# Redesigning a minibinder against a protein arginine phosphatase

The target was the low molecular weight protein arginine phosphatase from Candidatus Epulonipiscium sp.

Target sequence: MMRKILFVCTGNTCRSPMAQALAQHEFEKIDNQVEFFSRGLAVFAPSPPSKNALLIMQQYELDISYHQATQIQEEDIQVADLVLTMTREHKQYLTHHYPQWEYKVFTLKEYVEQEELDILDPFGGSLQTYQECAKDLQKQIILLSQKIK

Starting binder: DDDDDFDLDDLDLDEDDRRLVRFFLRAAKRKADDAPLDDPKDVQAAFAAVAEEGKKQGLSPRLIQLILGRVLFALALRNNMSVKELFERYFKNV

Predicted starting complex, target first:
Amino acid sequence: MMRKILFVCTGNTCRSPMAQALAQHEFEKIDNQVEFFSRGLAVFAPSPPSKNALLIMQQYELDISYHQATQIQEEDIQVADLVLTMTREHKQYLTHHYPQWEYKVFTLKEYVEQEELDILDPFGGSLQTYQECAKDLQKQIILLSQKIK
Amino acid sequence: DDDDDFDLDDLDLDEDDRRLVRFFLRAAKRKADDAPLDDPKDVQAAFAAVAEEGKKQGLSPRLIQLILGRVLFALALRNNMSVKELFERYFKNV
Repeated sequence: MMRKILFVCTGNTCRSPMAQALAQHEFEKIDNQVEFFSRGLAVFAPSPPSKNALLIMQQYELDISYHQATQIQEEDIQVADLVLTMTREHKQYLTHHYPQWEYKVFTLKEYVEQEELDILDPFGGSLQTYQECAKDLQKQIILLSQKIK
Repeated sequence: DDDDDFDLDDLDLDEDDRRLVRFFLRAAKRKADDAPLDDPKDVQAAFAAVAEEGKKQGLSPRLIQLILGRVLFALALRNNMSVKELFERYFKNV
């Protein structure tokens, strides 16, 4: 039974916190009890989400201001039923360092059977760049909700 | 505190400012790629140069840290090392 899904990006301040919030919202709408969390591959101190991530999530009526960037630990991978990375490089990193967990690690786009496999990194970009990223994430998360339900 | 006022993630940046952040990120990755991993001082010097240049350009400590995290991840991926392993080898004892 799928109960816990982990989103992974590099810094855990942009893509994966937005994915977490969008997914929690979409699954709540269909009364699906899946819990979502997110981690980063290179996080050296807690950090709030980027301001553009906060602003774009507010347009979706979602508040991620309580999020703190958190470095991934093996325990996070162990407890997750599914690990969804933002990019192929993230997936490559995790499957190389945790080959015992390869069977549950996918890119988000791969898992929902899209041809393009990477979510664009909005870091250093405009609000419009973050908006495009959030739109892409929302599309994939709607597909995810259809696949898992 | 003053560095937090210039967090590029928090600003609606014009094209020149966004180009600067992306140029800085690309330059930082190149310096990490050029540094031989068998000499910790060279790797440390490359990362210190990135941090110093970021501070000179007015980037906040938080933004510099996020940029260096992306550089460290790229380096870890290329060399089949964990981010934790690289950080401990080159930065924890400095």

All structures here were predicted, and every verdict on binding was computed from their interfaces rather than measured.

## Design 1: positions 62 and 69

The first design changed binder arginine 62 to serine and glycine 69 to leucine, both in helix 3. Arg62 had only grazed the target's Ser47, Pro48 and Pro49, while Gly69 had lightly touched its Thr10, Ala42 and Phe44.

Predicted affinity fell sharply, and the starting binder remained the working design. No reliable pose emerged, so there were no new contacts to interpret. A glycine facing the target may leave too little room for leucine, but the loss of the arginine could also have mattered.

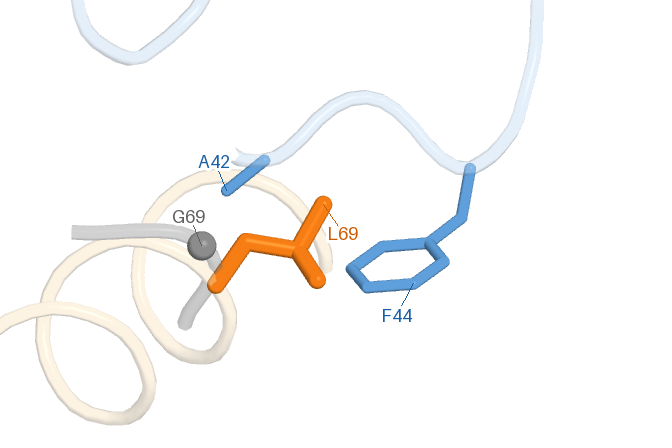
Glycine 69 to leucine beside target Ala42 and Phe44, with the old side chain in gray, the new one in orange and the target's residues in blue. In every panel, a dashed line is a polar contact in that particular model; some don't hold up in repeat predictions, and the text doesn't count them.

## Design 2: positions 10, 67 and 72

This design combined aspartate 10 to tryptophan, in a binder loop, with isoleucine 67 to leucine and leucine 72 to valine in helix 3. Asp10 had brushed target Lys51, Ile67 had packed against target Phe123, and Leu72 against target Phe44.

The result was a large predicted loss, and the mutations were dropped. Leu67 and Val72 kept their partners, but Trp10 lay against target Asp121 and the binder shifted. Binder Arg18 left target Gly125 and Ser126, and binder Val83 left Phe44, although binder Arg62 and Ser82 picked up packing contacts. The bulky tryptophan may have displaced the binder, though it was not tested alone.

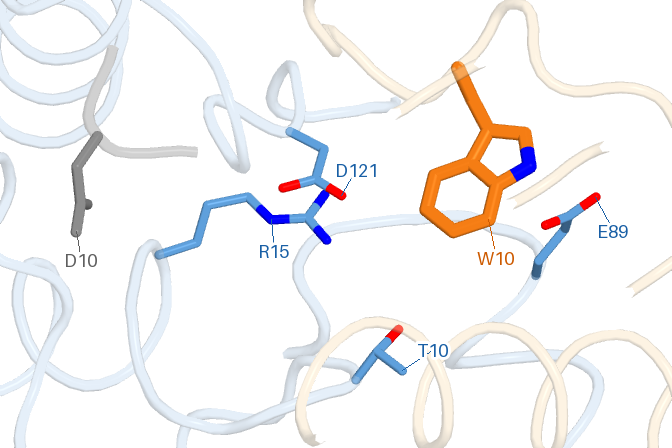
Aspartate 10 to tryptophan, with the old binder laid onto the new pose, among target Thr10, Arg15, Glu89 and Asp121.

## Design 3: positions 82 and 87

Binder serine 82 to leucine, in the loop before helix 4, was paired with phenylalanine 87 to tyrosine within that helix. Ser82 had made only glancing contact with target Tyr93 and His97, and Phe87 had rested on target Phe44.

Predicted affinity rose, and this became the working design. Leu82 now packed on His97, while Tyr87 preserved the aromatic contact with Phe44. Leucine offers a ring more nonpolar surface than serine does, which plausibly helped, but the tyrosine's share could not be separated.

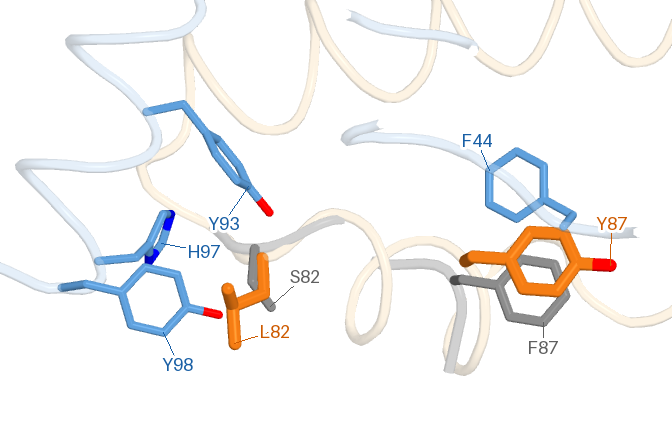
Serine 82 to leucine and phenylalanine 87 to tyrosine, with target Phe44, Tyr93, His97 and Tyr98.

## Design 4: positions 80 and 82

In the same binder loop, the next mutations were asparagine 80 to glycine and leucine 82 to proline. Asn80 had lain against target His96, and Leu82 against target His97.

Predicted affinity was essentially unchanged, and design 3 stayed in place. Gly80 only skimmed the two histidines, while Pro82 still packed on His97. Elsewhere, binder Arg22 gained a hydrogen bond to the backbone of target Gly124, and binder Val83 reached target Leu41. Proline's compact nonpolar ring seemed an adequate substitute for leucine.

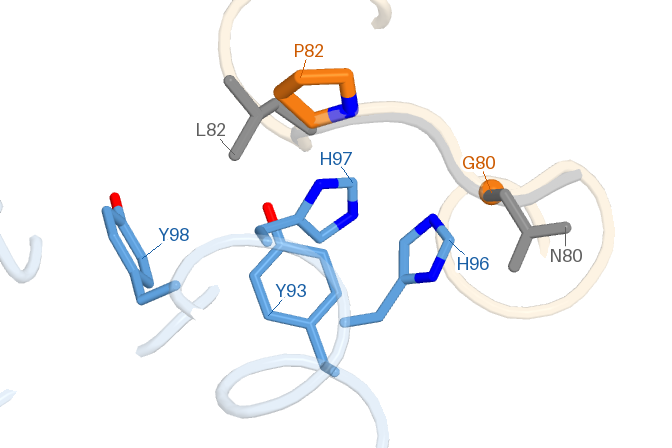
Leucine 82 to proline and asparagine 80 to glycine, near target Tyr93, His96, His97 and Tyr98.

## Design 5: position 80

Here asparagine 80 to glycine was made alone, removing the binder side chain that had packed on target His96.

The mutation was computed to be neutral and was not kept. Gly80 again made only faint contact with target His96 and His97. The asparagine's packing therefore appeared to contribute little, a reminder that a visible contact need not be an important one.

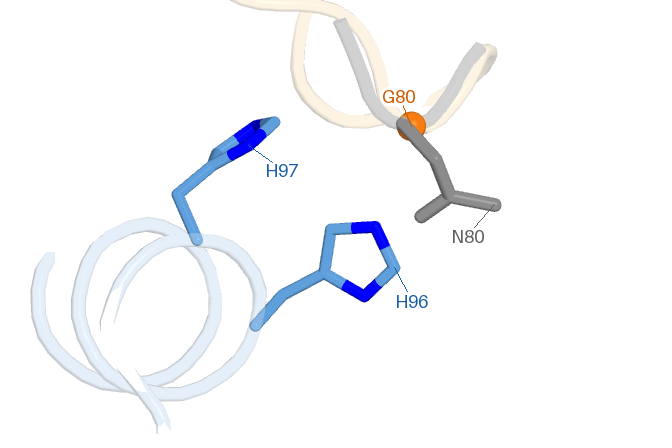
Asparagine 80 to glycine, next to target His96 and His97.

## Design 6: positions 11, 66 and 81

The binder received leucine 11 to glycine in its early loop, leucine 66 to methionine in helix 3, and methionine 81 to leucine in the loop after that helix. Leu11 had grazed target Lys51, Leu66 had packed on target Phe123, and the backbone of Met81 had hydrogen-bonded to target His97.

Together these gave a predicted gain and formed the new working design. Met66 stayed on Phe123, Leu81 kept the backbone bond, and Gly11 lightly touched target Lys51 and Asn52. The clearer changes involved other binder residues: Asp10 hydrogen-bonded to target Tyr130, Asp12 formed a salt bridge with Lys51, and Arg22 bonded to the backbone of target Gly124. Glycine allows backbone angles that other residues resist, so it may have let the flanking aspartates reach their partners, though no mutation was isolated here.

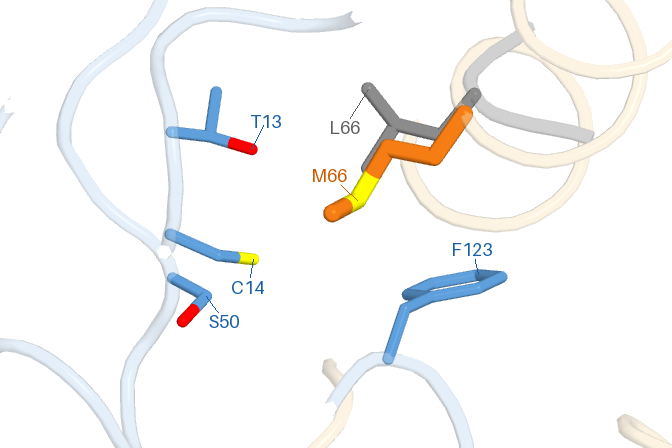
Leucine 66 to methionine, with target Thr13, Cys14, Ser50 and Phe123.

## Design 7: positions 18 and 32

Both mutations lay in binder helix 1: arginine 18 to glutamine and alanine 32 to leucine. Arg18 had packed along the target loop of Gly124, Gly125 and Ser126, whereas Ala32 had no consistent contact with the target.

Predicted affinity held about level, so design 6 was retained. Gln18 packed on Gly125 and Ser126 and hydrogen-bonded to the Ser126 backbone, while Leu32 stayed clear of the target. Binder Leu13 and Val21 came against Gly124, but binder Arg22 lost its hold there and binder Arg62 lost a hydrogen bond to target Ser47. These changes may have roughly cancelled.

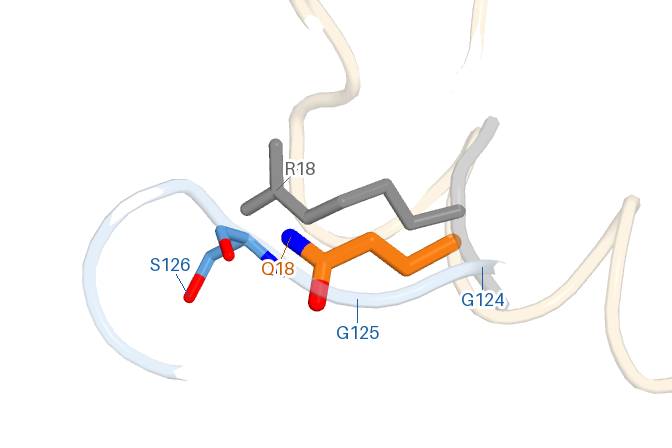
Arginine 18 to glutamine, along target Gly124, Gly125 and Ser126.

## Design 8: position 63

The sole mutation was leucine 63 to tryptophan. In binder helix 3, Leu63 had packed on target Phe123 alongside Met66 and Ile67.

This was predicted to weaken binding and was set aside. Trp63 still met Phe123, but binder Arg22 no longer packed on target Gly124. With several side chains already gathered around Phe123, the large, rigid indole probably added crowding more than useful surface.

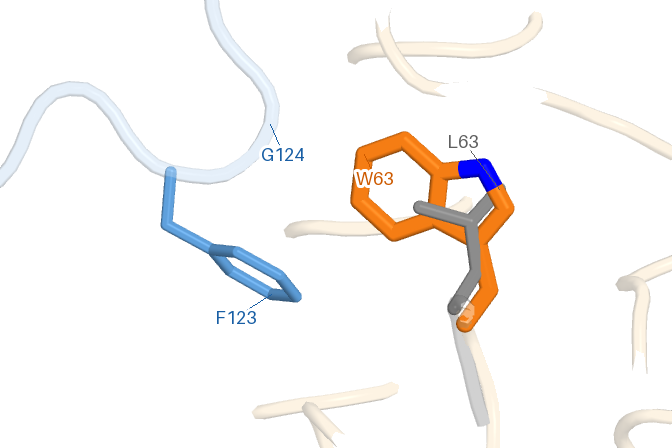
Leucine 63 to tryptophan, beside target Phe123 and Gly124.

## Design 9: position 11

This design changed glycine 11 to isoleucine in the binder's early loop, where the glycine had just brushed target Lys51 and Asn52.

Predicted affinity was lower, and Gly11 stayed. Ile11 found no stable contact, and both the hydrogen bond from binder Asp10 to target Tyr130 and the salt bridge from binder Asp12 to Lys51 disappeared. New packing by binder Val21 on target Gly124 and binder Arg70 on target Thr10 did not compensate. The aspartate bonds had also been absent with leucine here, suggesting that a bulky residue hindered the loop shape they required.

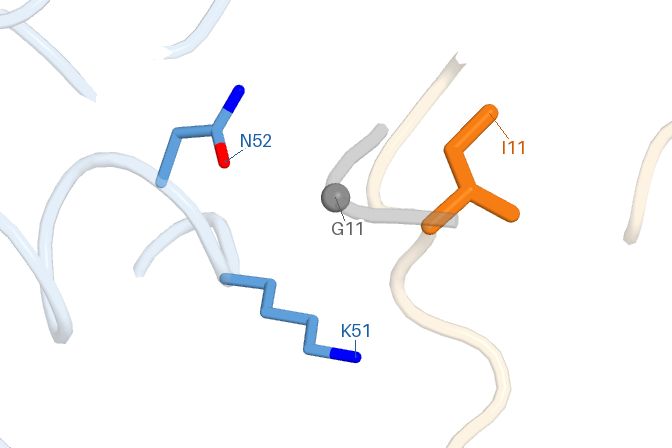
Glycine 11 to isoleucine, near target Lys51 and Asn52.

## Design 10: position 84

The mutation lysine 84 to proline fell near the start of binder helix 4. Lys84 had made no lasting contact with the target.

It was computed to be favorable and was carried into the working design. Pro84 itself only grazed target Gln71 and Tyr93, but nearby binder Leu82 now packed on Tyr93 too, while binder Arg62 gave up its hydrogen bond to target Ser47. Proline often suits a helix's first turn, and it may have steadied the preceding loop against the target's aromatic rings.

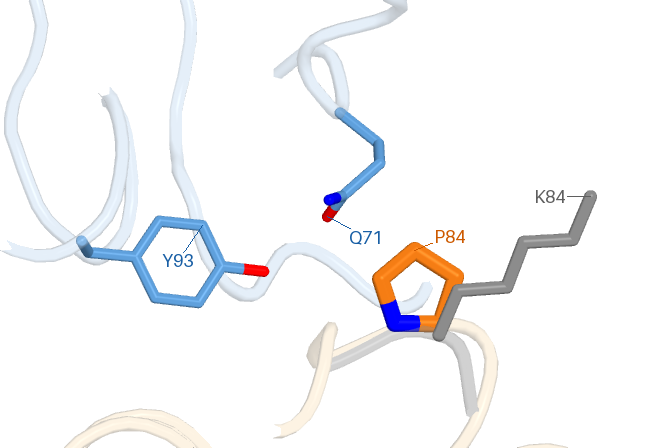
Lysine 84 to proline, with target Gln71 and Tyr93.

## Design 11: positions 18 and 66

Binder arginine 18 to glutamine was combined with methionine 66 to leucine. Arg18 had lain along target Gly124, Gly125 and Ser126, and Met66 against target Phe123.

The pair brought a predicted loss, leaving the working design as it was. Both new residues kept those partners, and Gln18 added a hydrogen bond to the Ser126 backbone. Binder Asp9, however, let go of target Ser50 and Lys51, even as binder Asp10 reached Ser50 and binder Arg62 regained its bond to target Ser47. The loss at Asp9 may have mattered, but it could not be traced to either mutation.

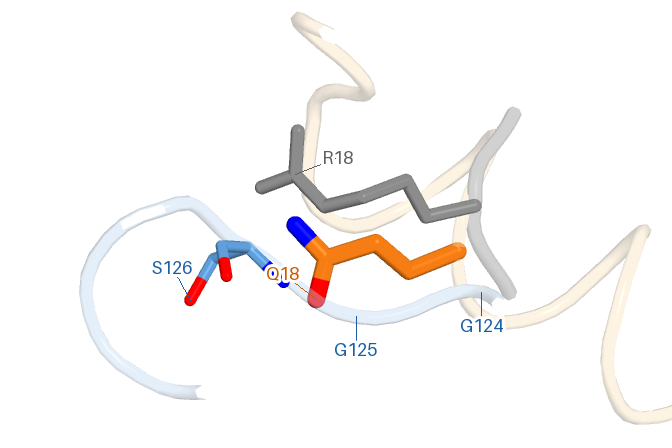
Arginine 18 to glutamine, against target Gly124, Gly125 and Ser126.

## Design 12: positions 22, 73 and 82

The binder mutations were arginine 22 to tryptophan in helix 1, phenylalanine 73 to methionine in helix 3, and leucine 82 to phenylalanine. Arg22 had packed on target Gly124 and bonded to its backbone. Phe73 had nestled among target Thr10, Leu41, Glu89, His90 and Tyr93, and Leu82 had rested on target Tyr93, His97 and Tyr98.

Predicted affinity was far lower, and none was adopted. Trp22 kept the hydrogen bond but not the packing, Met73 no longer reached Glu89 or His90, and Phe82 lost Tyr93. In the binder's early loop, Asp10 left target Phe123 and took over contacts with target Ser50 and Lys51 from Asp9. A slender methionine probably filled the pocket less well than the aromatic ring, but all three sites had lost packing, so the cause remained uncertain.

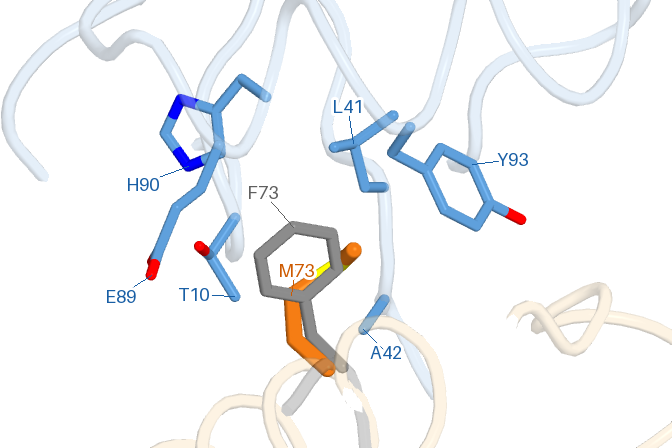
Phenylalanine 73 to methionine, among target Thr10, Leu41, Ala42, Glu89, His90 and Tyr93.

## Design 13: position 18

This time arginine 18 to glutamine stood alone, replacing the binder side chain that ran along target Gly124, Gly125 and Ser126.

Predicted affinity fell, and arginine was kept. Gln18 packed on the same residues, so the contacts did not explain the drop. The mutation could account for the predicted loss in design 11 without implicating Leu66. Its neutral showing in design 7, with Leu32 and without Pro84, suggested that its cost depended on the surrounding sequence.

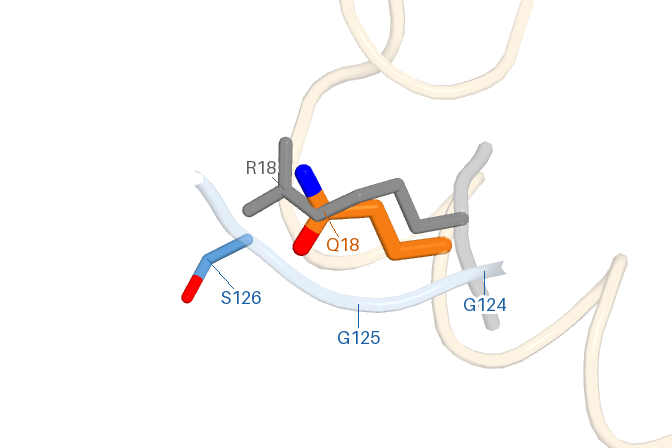
Arginine 18 to glutamine, shown with target Gly124, Gly125 and Ser126.

## Design 14: positions 77 and 82

This design paired leucine 77 to valine, in binder helix 3, with leucine 82 to tryptophan. Leu77 had packed on target Glu89, Gln92 and Tyr93, and Leu82 on target Tyr93, His97 and Tyr98.

The combination was computed to be unfavorable and was discarded. Trp82 kept the leucine's partners, added target Ile72 and Leu94, and hydrogen-bonded to Tyr98. The shorter Val77 reached only Tyr93, and binder Asp10 again replaced Asp9 at target Ser50 and Lys51. Either the lost reach at position 77 outweighed the tryptophan's new contacts, or the large ring carried a cost of its own.

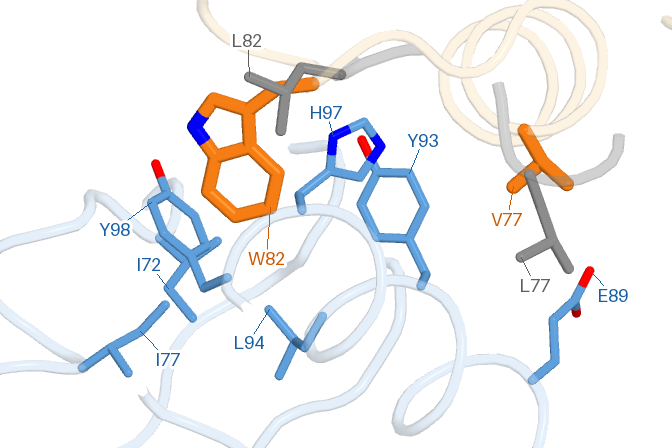
Leucine 82 to tryptophan and leucine 77 to valine, with target Ile72, Ile77, Glu89, Tyr93, Leu94, His97 and Tyr98.

## Design 15: positions 22 and 82

Binder arginine 22 to histidine was made together with leucine 82 to lysine. Arg22 had packed on and hydrogen-bonded to target Gly124, while Leu82 had covered target Tyr93, His97 and Tyr98.

These mutations were predicted to weaken binding and were not kept. His22 preserved the Gly124 contacts and added a bond to the backbone of target Phe123, but Lys82 touched only His97. A charged, flexible lysine probably suited this aromatic patch less well than leucine, although the histidine could not be ruled out.

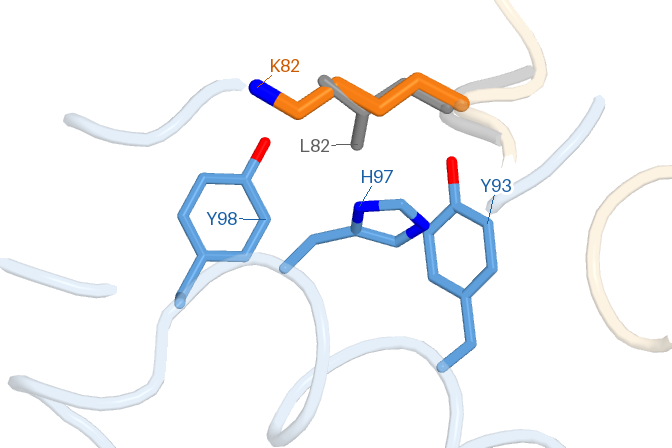
Leucine 82 to lysine, beside target Tyr93, His97 and Tyr98.

## The final design and what the predictions favored

Design 10 was the best overall, with a confidently modelled interface and much higher predicted affinity than the starting binder. It carried leucine 11 to glycine, leucine 66 to methionine, methionine 81 to leucine, serine 82 to leucine, lysine 84 to proline and phenylalanine 87 to tyrosine.

Final binder: DDDDDFDLDDGDLDEDDRRLVRFFLRAAKRKADDAPLDDPKDVQAAFAAVAEEGKKQGLSPRLIQMILGRVLFALALRNNLLVPELYERYFKNV

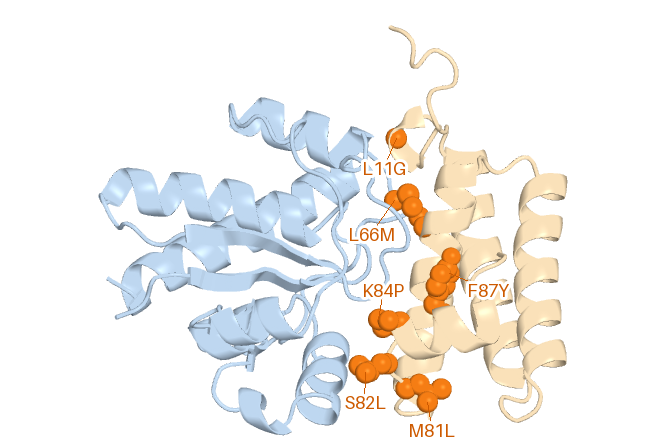
The whole final complex, with the target in pale blue, the binder in pale orange and the side chains that differ from the start as orange spheres.

The predictions favored medium-sized nonpolar side chains around target Phe123, supplied by binder Val21, Leu25, Leu63, Met66 and Ile67. Nearby, binder Arg70 formed a salt bridge with target Asp121, despite lying close to the like charge of target Arg15. Binder Arg18 and Arg22 lined the target's glycine-rich loop, and no replacement at either position came with a predicted gain.

Around target Tyr93, the favored binder had an aromatic Phe73, the reach of Leu77 and Val83, and a compact nonpolar residue at position 82, supported by Pro84. Its Leu72 and Tyr87 covered target Phe44, and its backbone at positions 81 and 83 bonded to target His97 and Tyr93. In the binder's early loop, glycine at position 11 appeared to let Asp10 reach target Tyr130 and Asp12 reach target Lys51. The side chain at binder position 80 seemed dispensable.

On the evidence of single mutations, the predictions argued against tryptophan at binder position 63, isoleucine at 11 and, in the final sequence, glutamine at 18. Less certainly, because they were tested only in combination, they discouraged bulk at 10 and 69, smaller side chains at 73 and 77, and large aromatic or charged residues at 82.